The binder covers a helix on the target, together with the loops that flank it and the edge of another helix. The target is a Cylindrospermopsis protein containing a ribulose bisphosphate carboxylase small subunit domain, and the binder is a nanobody of 118 residues.

Target sequence: MVGIHQFPTDSLPKYGLLHLYPVFGQNSPPLSLVTLDTQEKIRQVLSQGYKITVEYVDKRRFSMGSWQTCGNLHISDYAQAVFALESCLLEHAGEYVRLVVIDPKLKRRVIETIIQRP

Starting nanobody: QVQLQESGGGLVQAGGSLRLSCAGSGRSISSYVMAWFRQAPGKEREFVSSITSSGSRTVYRDSVKGRFTIARDNAANAVYLQMNSLKPEDTAVYYCAANRPGKNVAYWGQGTQVTVSS

Backbone model:
Amino acid sequence: MVGIHQFPTDSLPKYGLLHLYPVFGQNSPPLSLVTLDTQEKIRQVLSQGYKITVEYVDKRRFSMGSWQTCGNLHISDYAQAVFALESCLLEHAGEYVRLVVIDPKLKRRVIETIIQRP
Amino acid sequence: QVQLQESGGGLVQAGGSLRLSCAGSGRSISSYVMAWFRQAPGKEREFVSSITSSGSRTVYRDSVKGRFTIARDNAANAVYLQMNSLKPEDTAVYYCAANRPGKNVAYWGQGTQVTVSS
Repeated sequence: MVGIHQFPTDSLPKYGLLHLYPVFGQNSPPLSLVTLDTQEKIRQVLSQGYKITVEYVDKRRFSMGSWQTCGNLHISDYAQAVFALESCLLEHAGEYVRLVVIDPKLKRRVIETIIQRP
Repeated sequence: QVQLQESGGGLVQAGGSLRLSCAGSGRSISSYVMAWFRQAPGKEREFVSSITSSGSRTVYRDSVKGRFTIARDNAANAVYLQMNSLKPEDTAVYYCAANRPGKNVAYWGQGTQVTVSS
């Protein structure tokens, strides 16, 4: 299971016979919930003037698109965005969590990237 | 409104220990995810550790795992960061933060300086 920080881009064509099991260290606690790659993406979009909203949804409501907000809307501060994502991942383990990038001039959601799947 | 005040920072030699405290006031922090962030001069504020509202789950940045321990005492309306085996690279202003996912408000303290001399 890939619960860490994979943007849904063409890096996802998963080959299905891949038996790369998720590596459990037995009783290994998780590292930081927000990977370095995700931190860098947050930094990049914020430095370009975009804003971030973090959203979550449970498995039942995912098909209905009933995402809910974690934390402040339209976050512009790096540490605040990281904290919103981290606290959402911590509180909503086993649910979908996504990062939403907003262009404030166009008032549009320009990227929606799932960070965590059940 | 929640106000957060950090204390316990100071100057310590490498290998030493400090315990930071974060006192909440104005409102109970018991329903909040609590976290510590830190900021070194010229760098962005980075995640250090977090703890769920119940205290049942904790997360650490990789570089502090095994050395730092976050704990909360909801009856005292406080959060702590025990820092052992301190290194010069731990030198930073440490900030306490509170977030309740599903609400649009996060709170930050003013910070306490930790300086680790080599």

Residues are numbered sequentially along each chain, with no antibody numbering scheme. All structures and binding effects here are computed, and only experiments could confirm them. Each trial changes the best design so far, called the reference, and is compared with it. The starting nanobody is the first reference.

## Trial 1: position 33

What does Val33His do in the binder's CDR1? It is predicted to destabilize the complex severely. Valine rests against Ser87 and Glu91 on the target helix, whereas the histidine variant cannot be placed on the target with confidence. The larger, more polar ring may not fit this spot, and valine stays.

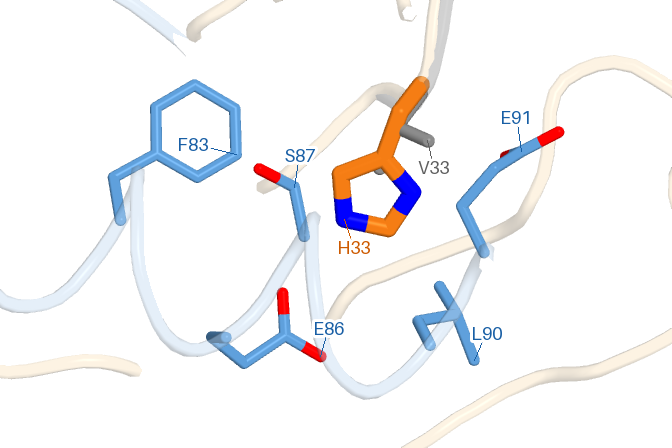
Val33His is overlaid on the earlier pose near target Ser87 and Glu91, with the old side chain gray, the new one orange and target residues blue. Here and below, any dashes link polar atoms that lie close in one sampled model; the discussion ignores those that don't recur across predictions.

## Trial 2: positions 33 and 103

How does Val33Tyr fare alongside Lys103Ser in CDR3? The pair scores far below the reference and is dropped. No reliable binding arrangement emerges, so the fate of Lys103's backbone hydrogen bond to target Gly71 is unknown. Crowding at position 33 would agree with the histidine result, but the changes are not tested separately.

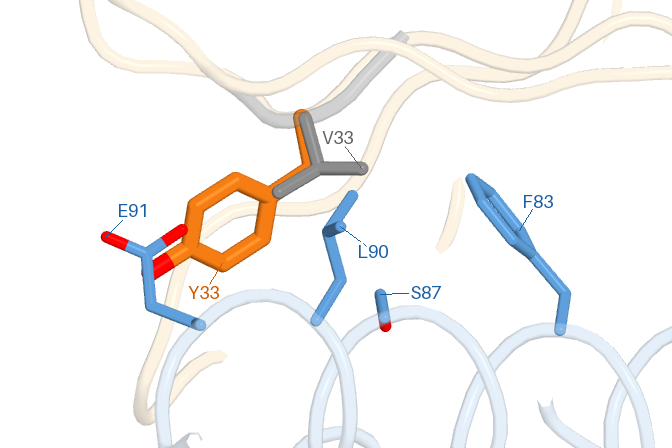
Val33Tyr is overlaid on the earlier pose near target Phe83, Ser87, Leu90 and Glu91.

## Trial 3: position 106

What follows from Ala106Gln in CDR3? This change is predicted to strengthen binding greatly. Alanine only grazes target Asn72. Glutamine reaches the helix, lies against Gln80 and Phe83, and hydrogen-bonds to the backbone of Gln80, while binder Trp108 also gains contact with Gln80. A long side chain with an amide tip seems to supply both packing and a polar anchor. Gln106 joins the reference.

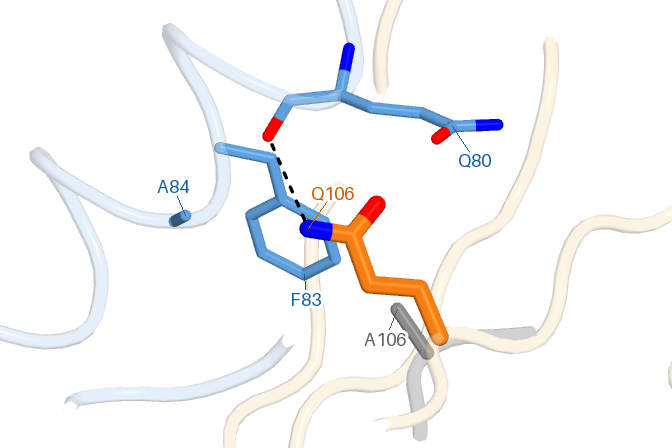
Ala106Gln is shown with target Gln80, Phe83 and Ala84.

## Trial 4: positions 50 and 57

What happens when CDR2 takes Ser50Asn and Arg57Tyr? Together they are predicted to weaken binding sharply. Ser50 hydrogen-bonds to target Glu86, and Arg57 lies along Leu90 and bonds to its backbone. In the variant the binder sits differently: Asn50 meets Leu90, Tyr57 hardly reaches it, and neither makes the old hydrogen bond. Losing these polar links may explain the result, and neither change is kept.

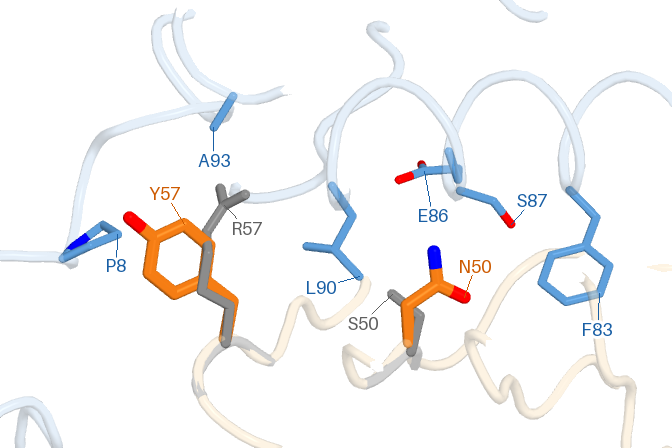
Arg57Tyr and Ser50Asn are shown near target Glu86 and Leu90, with the old binder overlaid on the new pose.

## Trial 5: positions 33 and 51

How do Val33Gly in CDR1 and Ile51Arg in CDR2 affect the complex? The variant scores far below the reference and is set aside. Glycine gives up valine's packing against target Ser87 and Glu91, and Arg51 finds no lasting partner where isoleucine skimmed Leu90. Binder Ser53 gains a hydrogen bond to Glu91, but those from Ser50 and Arg57 disappear. A gap at position 33 or a disturbed CDR2 could be responsible.

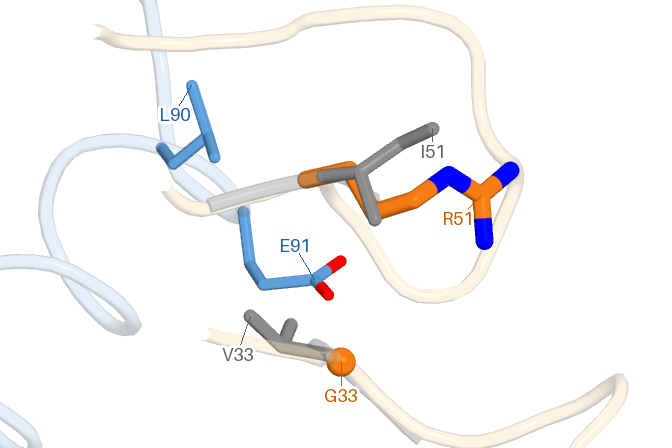
Val33Gly and Ile51Arg are shown with target Leu90 and Glu91, with the old binder overlaid on the new pose.

## Trial 6: position 98

What is the effect of Ala98Leu at the base of CDR3? It is predicted to weaken binding, so alanine remains. Both residues make only glancing contact with target Phe83. Further along the loop, binder Pro101 loses contact with Glu91 and Asn104 gains a backbone hydrogen bond to Asn72. The extra bulk appears to reshape CDR3 without adding useful packing of its own.

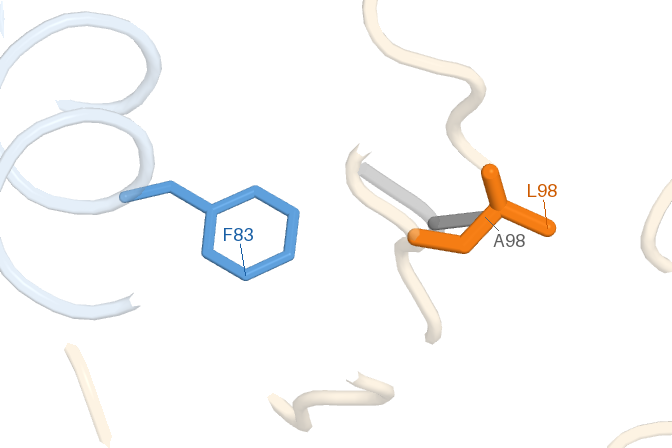
Ala98Leu is shown beside target Phe83.

## Trial 7: position 106

How does Gln106Thr compare with the reference? It scores far below it. Threonine still touches target Phe83 but loses both the packing and the hydrogen bond at Gln80, probably because it is too short. Binder Ser50 also loses its bond to Glu86, and new framework contacts with target Pro30 and Ser32 evidently do not compensate. Glutamine is retained.

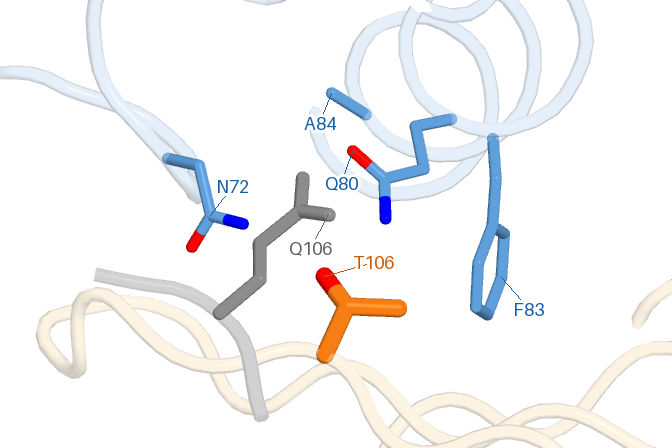
Gln106Thr is shown with target Asn72, Gln80, Phe83 and Ala84.

## Trial 8: position 104

What comes of Asn104Tyr in CDR3? Predicted binding is essentially unchanged. Asparagine sits at the fringe of the target loop containing Gly71 and Asn72, and tyrosine engages it just as lightly. There seems to be room for a ring here but little for it to grip. The reference keeps Asn104.

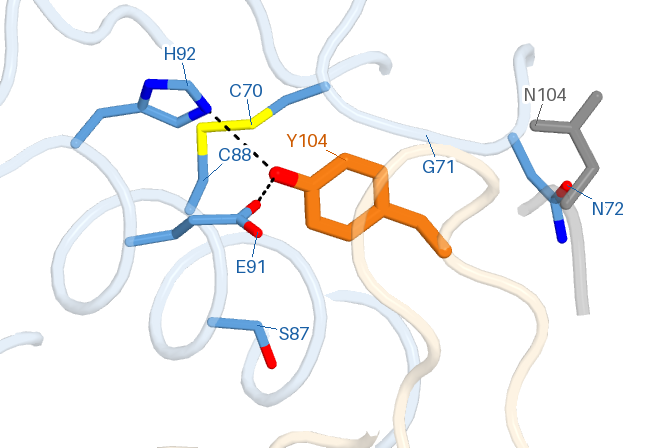
Asn104Tyr is shown near target Gly71 and Asn72, with the old binder overlaid on the new pose.

## Trial 9: positions 99 and 105

What do Asn99Tyr and Val105Ile do to CDR3? They are predicted to destabilize the complex markedly and are discarded. Asn99 lies against target Phe83 and Ser87 and hydrogen-bonds to Ser87. Tyrosine keeps that packing but bonds instead to the backbone of Cys70 and Gly71, and the binder moves on the target. Ile105 preserves valine's backbone bond to Asn72, which makes tyrosine the likelier cause, though it is not tested alone.

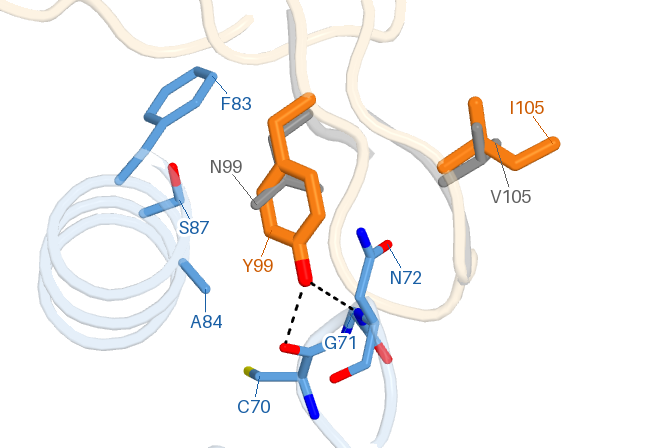
Asn99Tyr and Val105Ile are shown with target Cys70, Gly71, Asn72, Phe83 and Ser87.

## Trial 10: position 98

How does Ala98Phe fare? It scores far below the reference, and Ala98 stays. Alanine brushes target Phe83, while the phenylalanine variant yields no trustworthy pose from which to read contacts. Taken with the leucine result, this suggests that the base of CDR3 has little spare room, with the larger residue costing more.

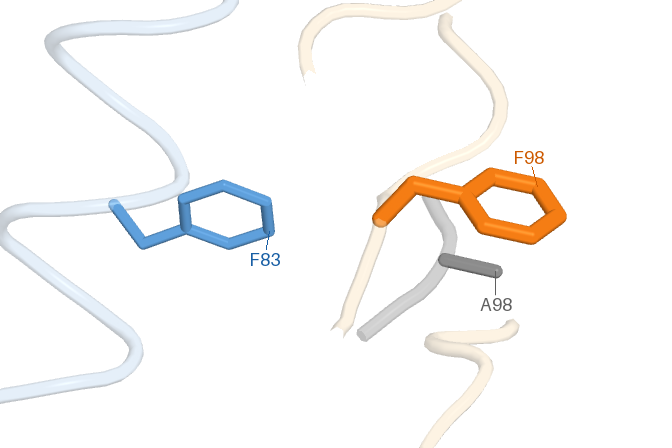
Ala98Phe is shown near target Phe83.

## Trial 11: positions 53 and 106

What results from combining Ser53Arg in CDR2 with Gln106Ser? The combination is predicted to weaken binding greatly and is not carried forward. Arg53 forms a salt bridge with target Glu91, which serine only approached. Ser106, however, keeps Phe83 and loses Gln80, as does binder Trp108. The resemblance to Gln106Thr points to the shortened residue 106, leaving the salt bridge's own value unknown.

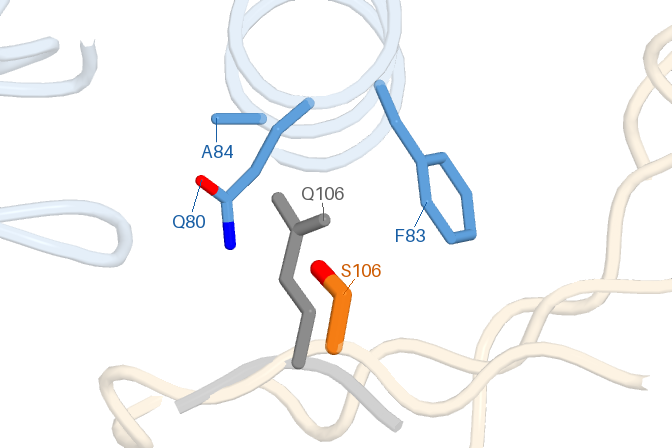
Gln106Ser is shown with target Gln80, Phe83 and Ala84.

## Trial 12: position 103

What does reversing a CDR3 charge with Lys103Glu do? It is predicted to stabilize the complex, and Glu103 enters the reference. In the outgoing reference, lysine has only faint contact with target Gly71 and Asn72. With glutamate, this position hydrogen-bonds to Asn72, including a link between the two backbones. Since the bonds use the binder's main chain, the benefit may come from how the loop settles.

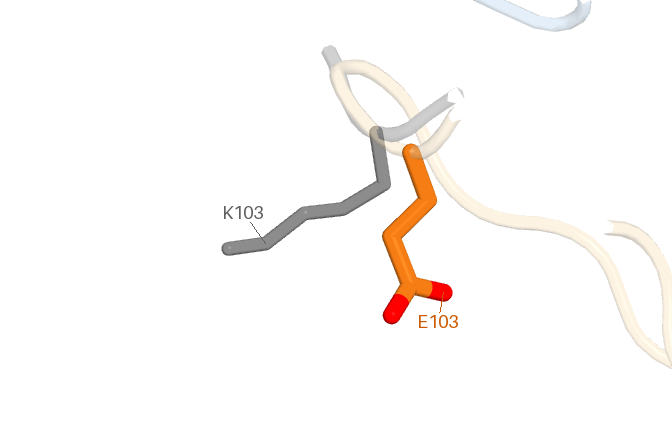
Lys103Glu is shown with no target residue close enough to be drawn.

## Trial 13: positions 52 and 99

How does the binder respond to Thr52Ser in CDR2 plus Asn99Asp? The variant scores about level with the reference, which stands. Aspartate matches asparagine's size and preserves its packing on target Phe83 and Ser87, along with its hydrogen bonds to Ser87 and, in this reference, Asn72. Ser52 loosens threonine's contact with Leu90. Binder Ser53 gains bonds to Glu91 while Glu103 and Gln106 lose bonds to Asn72, so gains and losses may cancel.

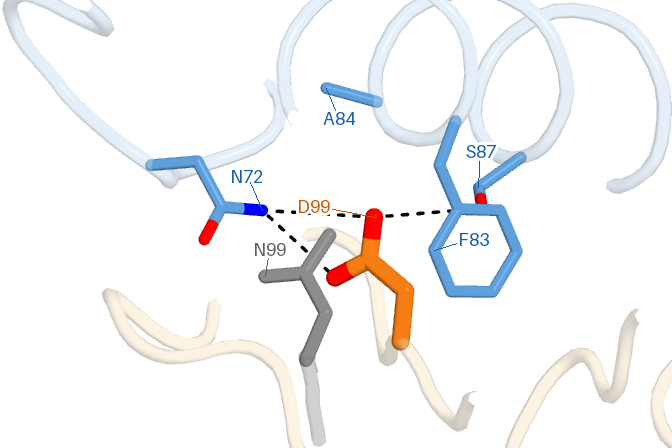
Asn99Asp is shown with target Asn72, Phe83, Ala84 and Ser87.

## Trial 14: position 100

What about Arg100Asp, also in CDR3? The change is predicted to weaken binding, so arginine is kept. Neither side chain has a persistent target contact, yet binder Asn99, Glu103 and Gln106 each lose a hydrogen bond to target Asn72. The effect is probably indirect, through the loop's shape. Adding negative charge to CDR3 is therefore no general recipe.

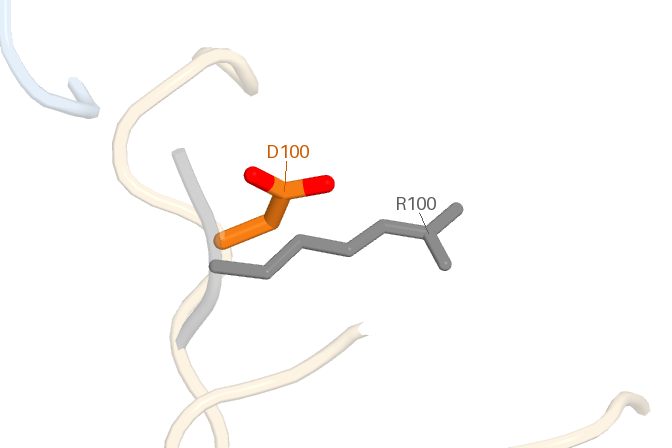
Arg100Asp is shown with no target residue near enough to appear.

## Trial 15: positions 57 and 59

What do Arg57Gln and Val59Phe bring about in CDR2? The pair scores far below the reference and is rejected. Gln57 loses arginine's packing and hydrogen bond at target Leu90. Phe59 keeps valine's contacts with Leu33 and Leu90 but trades Ser32 for Pro30 and Leu31. Across the interface, binder Glu103 and Asn104 lose bonds to the Asn72 backbone. Either the missing arginine or the bulkier ring could unsettle the fit.

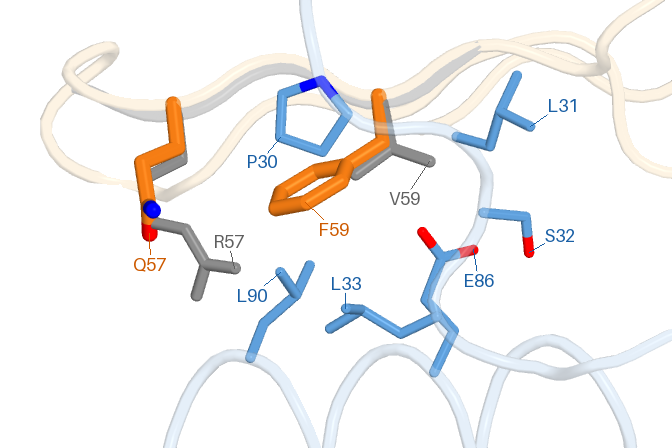
Val59Phe and Arg57Gln are shown near target Pro30, Leu31, Ser32, Leu33 and Leu90, with the old binder overlaid on the new pose.

## Trial 16: position 106

Where does Gln106Asp leave the design? It is predicted to destabilize the complex strongly, and Gln106 remains. Aspartate retains a hydrogen bond to target Asn72 and contact with Phe83 but loses Gln80, and binder Asn99 and Glu103 lose bonds to Asn72. Aspartate is shorter and, when charged, cannot donate a hydrogen bond. Like alanine, threonine and serine, it leaves Gln80 unengaged, which suggests that reach matters here.

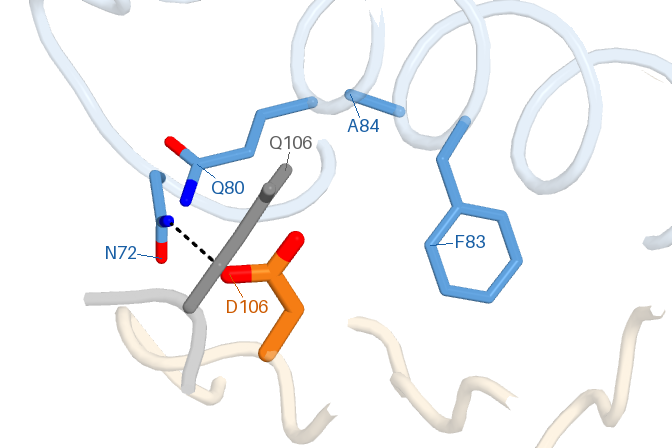
Gln106Asp is shown with target Asn72, Gln80, Phe83 and Ala84.

## Trial 17: positions 50 and 101

How do Ser50Gly in CDR2 and Pro101Val in CDR3 work out? Together they score above the reference, and both are carried forward. Glycine gives up serine's hydrogen bond to target Glu86. Valine extends proline's contact with Glu91 to Cys70 and Ser87, spanning loop and helix. Binder Thr52 now rests against Glu91, and Ser53 hydrogen-bonds to it. A closer fit around Glu91 may outweigh the lost bond, but neither change can be credited alone.

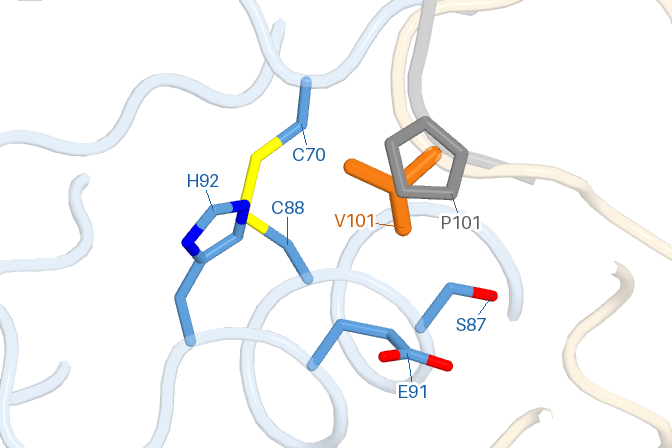
Pro101Val is shown with target Cys70, Ser87, Cys88, Glu91 and His92.

## Trial 18: position 99

What is the outcome of Asn99Leu? Binding is predicted to weaken greatly, so asparagine stays. Leucine is similar in size and touches target Phe83 and Ala84, but its side chain cannot hydrogen-bond to Asn72 or Ser87. The binder repositions, and its residues 102 to 104 lose bonds to Cys70 and Asn72. Alongside the tyrosine and aspartate variants, this suggests that the site needs a compact polar group.

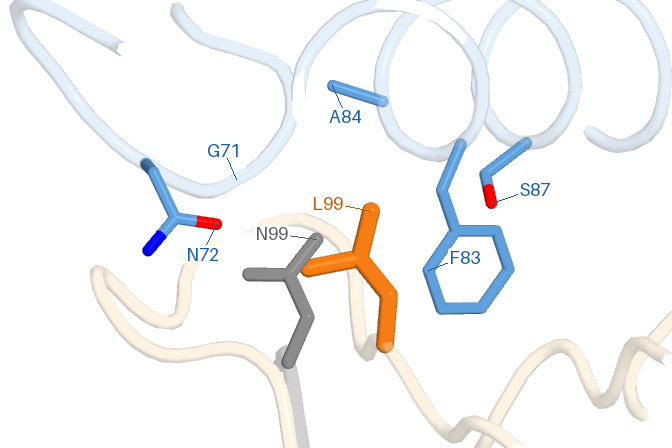
Asn99Leu is shown with target Gly71, Asn72, Phe83, Ala84 and Ser87.

## Trial 19: positions 102 and 103

What happens with Gly102Arg and Glu103Gln in CDR3? The pair leaves predicted binding about the same and is not adopted. Arg102 keeps glycine's backbone bond to target Cys70 and adds a hydrogen bond to target Tyr56, while Gln103 preserves the backbone links to Asn72. This fits a loop held mainly through its main chain, with no strict need for a negative charge at 103.

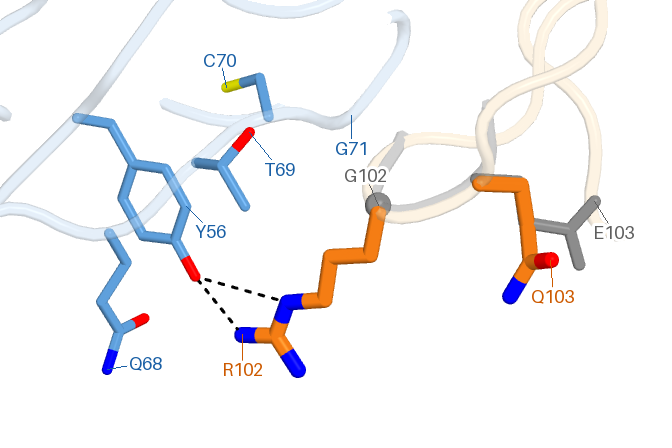
Gly102Arg and Glu103Gln are shown near target Tyr56, Cys70 and Gly71.

## The resulting design

The best design overall comes from trial 17 and carries Ser50Gly, Pro101Val, Lys103Glu and Ala106Gln. It scores far above the starting nanobody, and its interface is predicted with confidence.

Final nanobody: QVQLQESGGGLVQAGGSLRLSCAGSGRSISSYVMAWFRQAPGKEREFVSGITSSGSRTVYRDSVKGRFTIARDNAANAVYLQMNSLKPEDTAVYYCAANRVGENVQYWGQGTQVTVSS

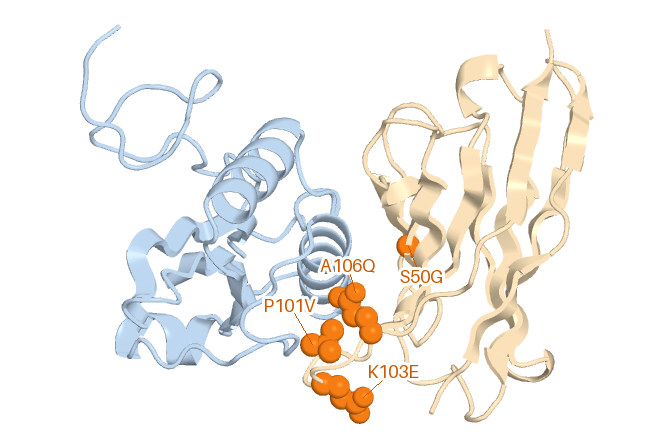
The final complex is shown with the target pale blue, the binder pale orange and the side chains that differ from the start as orange spheres.

## What this target wants

The predictions favor a binder that covers the target helix from Ala79 to Glu91 while pairing CDR3 with the loop from Cys70 to Leu73. Target Phe83 is the hydrophobic center, surrounded by binder Ala35, Phe37, Ala97 and Trp108, with Asn99 and Gln106 alongside. Binder Phe47 lies against Glu86, and Glu44 forms a salt bridge with target Arg43. Of these positions, only 99 and 106 are varied in the trials.

The clearest predicted preferences are glutamine at 106, long enough to bond to the Gln80 backbone, and a compact polar residue at 99 that links Asn72 and Ser87. Valine suits position 33, and alanine suits 98. Positions 102 to 104 bond largely through the backbone and appear more tolerant, although glutamate is favored over lysine at 103. Gly50 and Val101 are favored as a pair, with Thr52 and Ser53 meeting Glu91. Arg57 and Val59 are worth keeping near target Ser32, though the evidence comes only from paired changes.

The predictions argue against rings at 33, bulk at 98, large or nonpolar residues at 99, short side chains at 106 and aspartate in place of Arg100. They also discourage adding a single attractive contact at the expense of the bonds to target Gln80 and Asn72.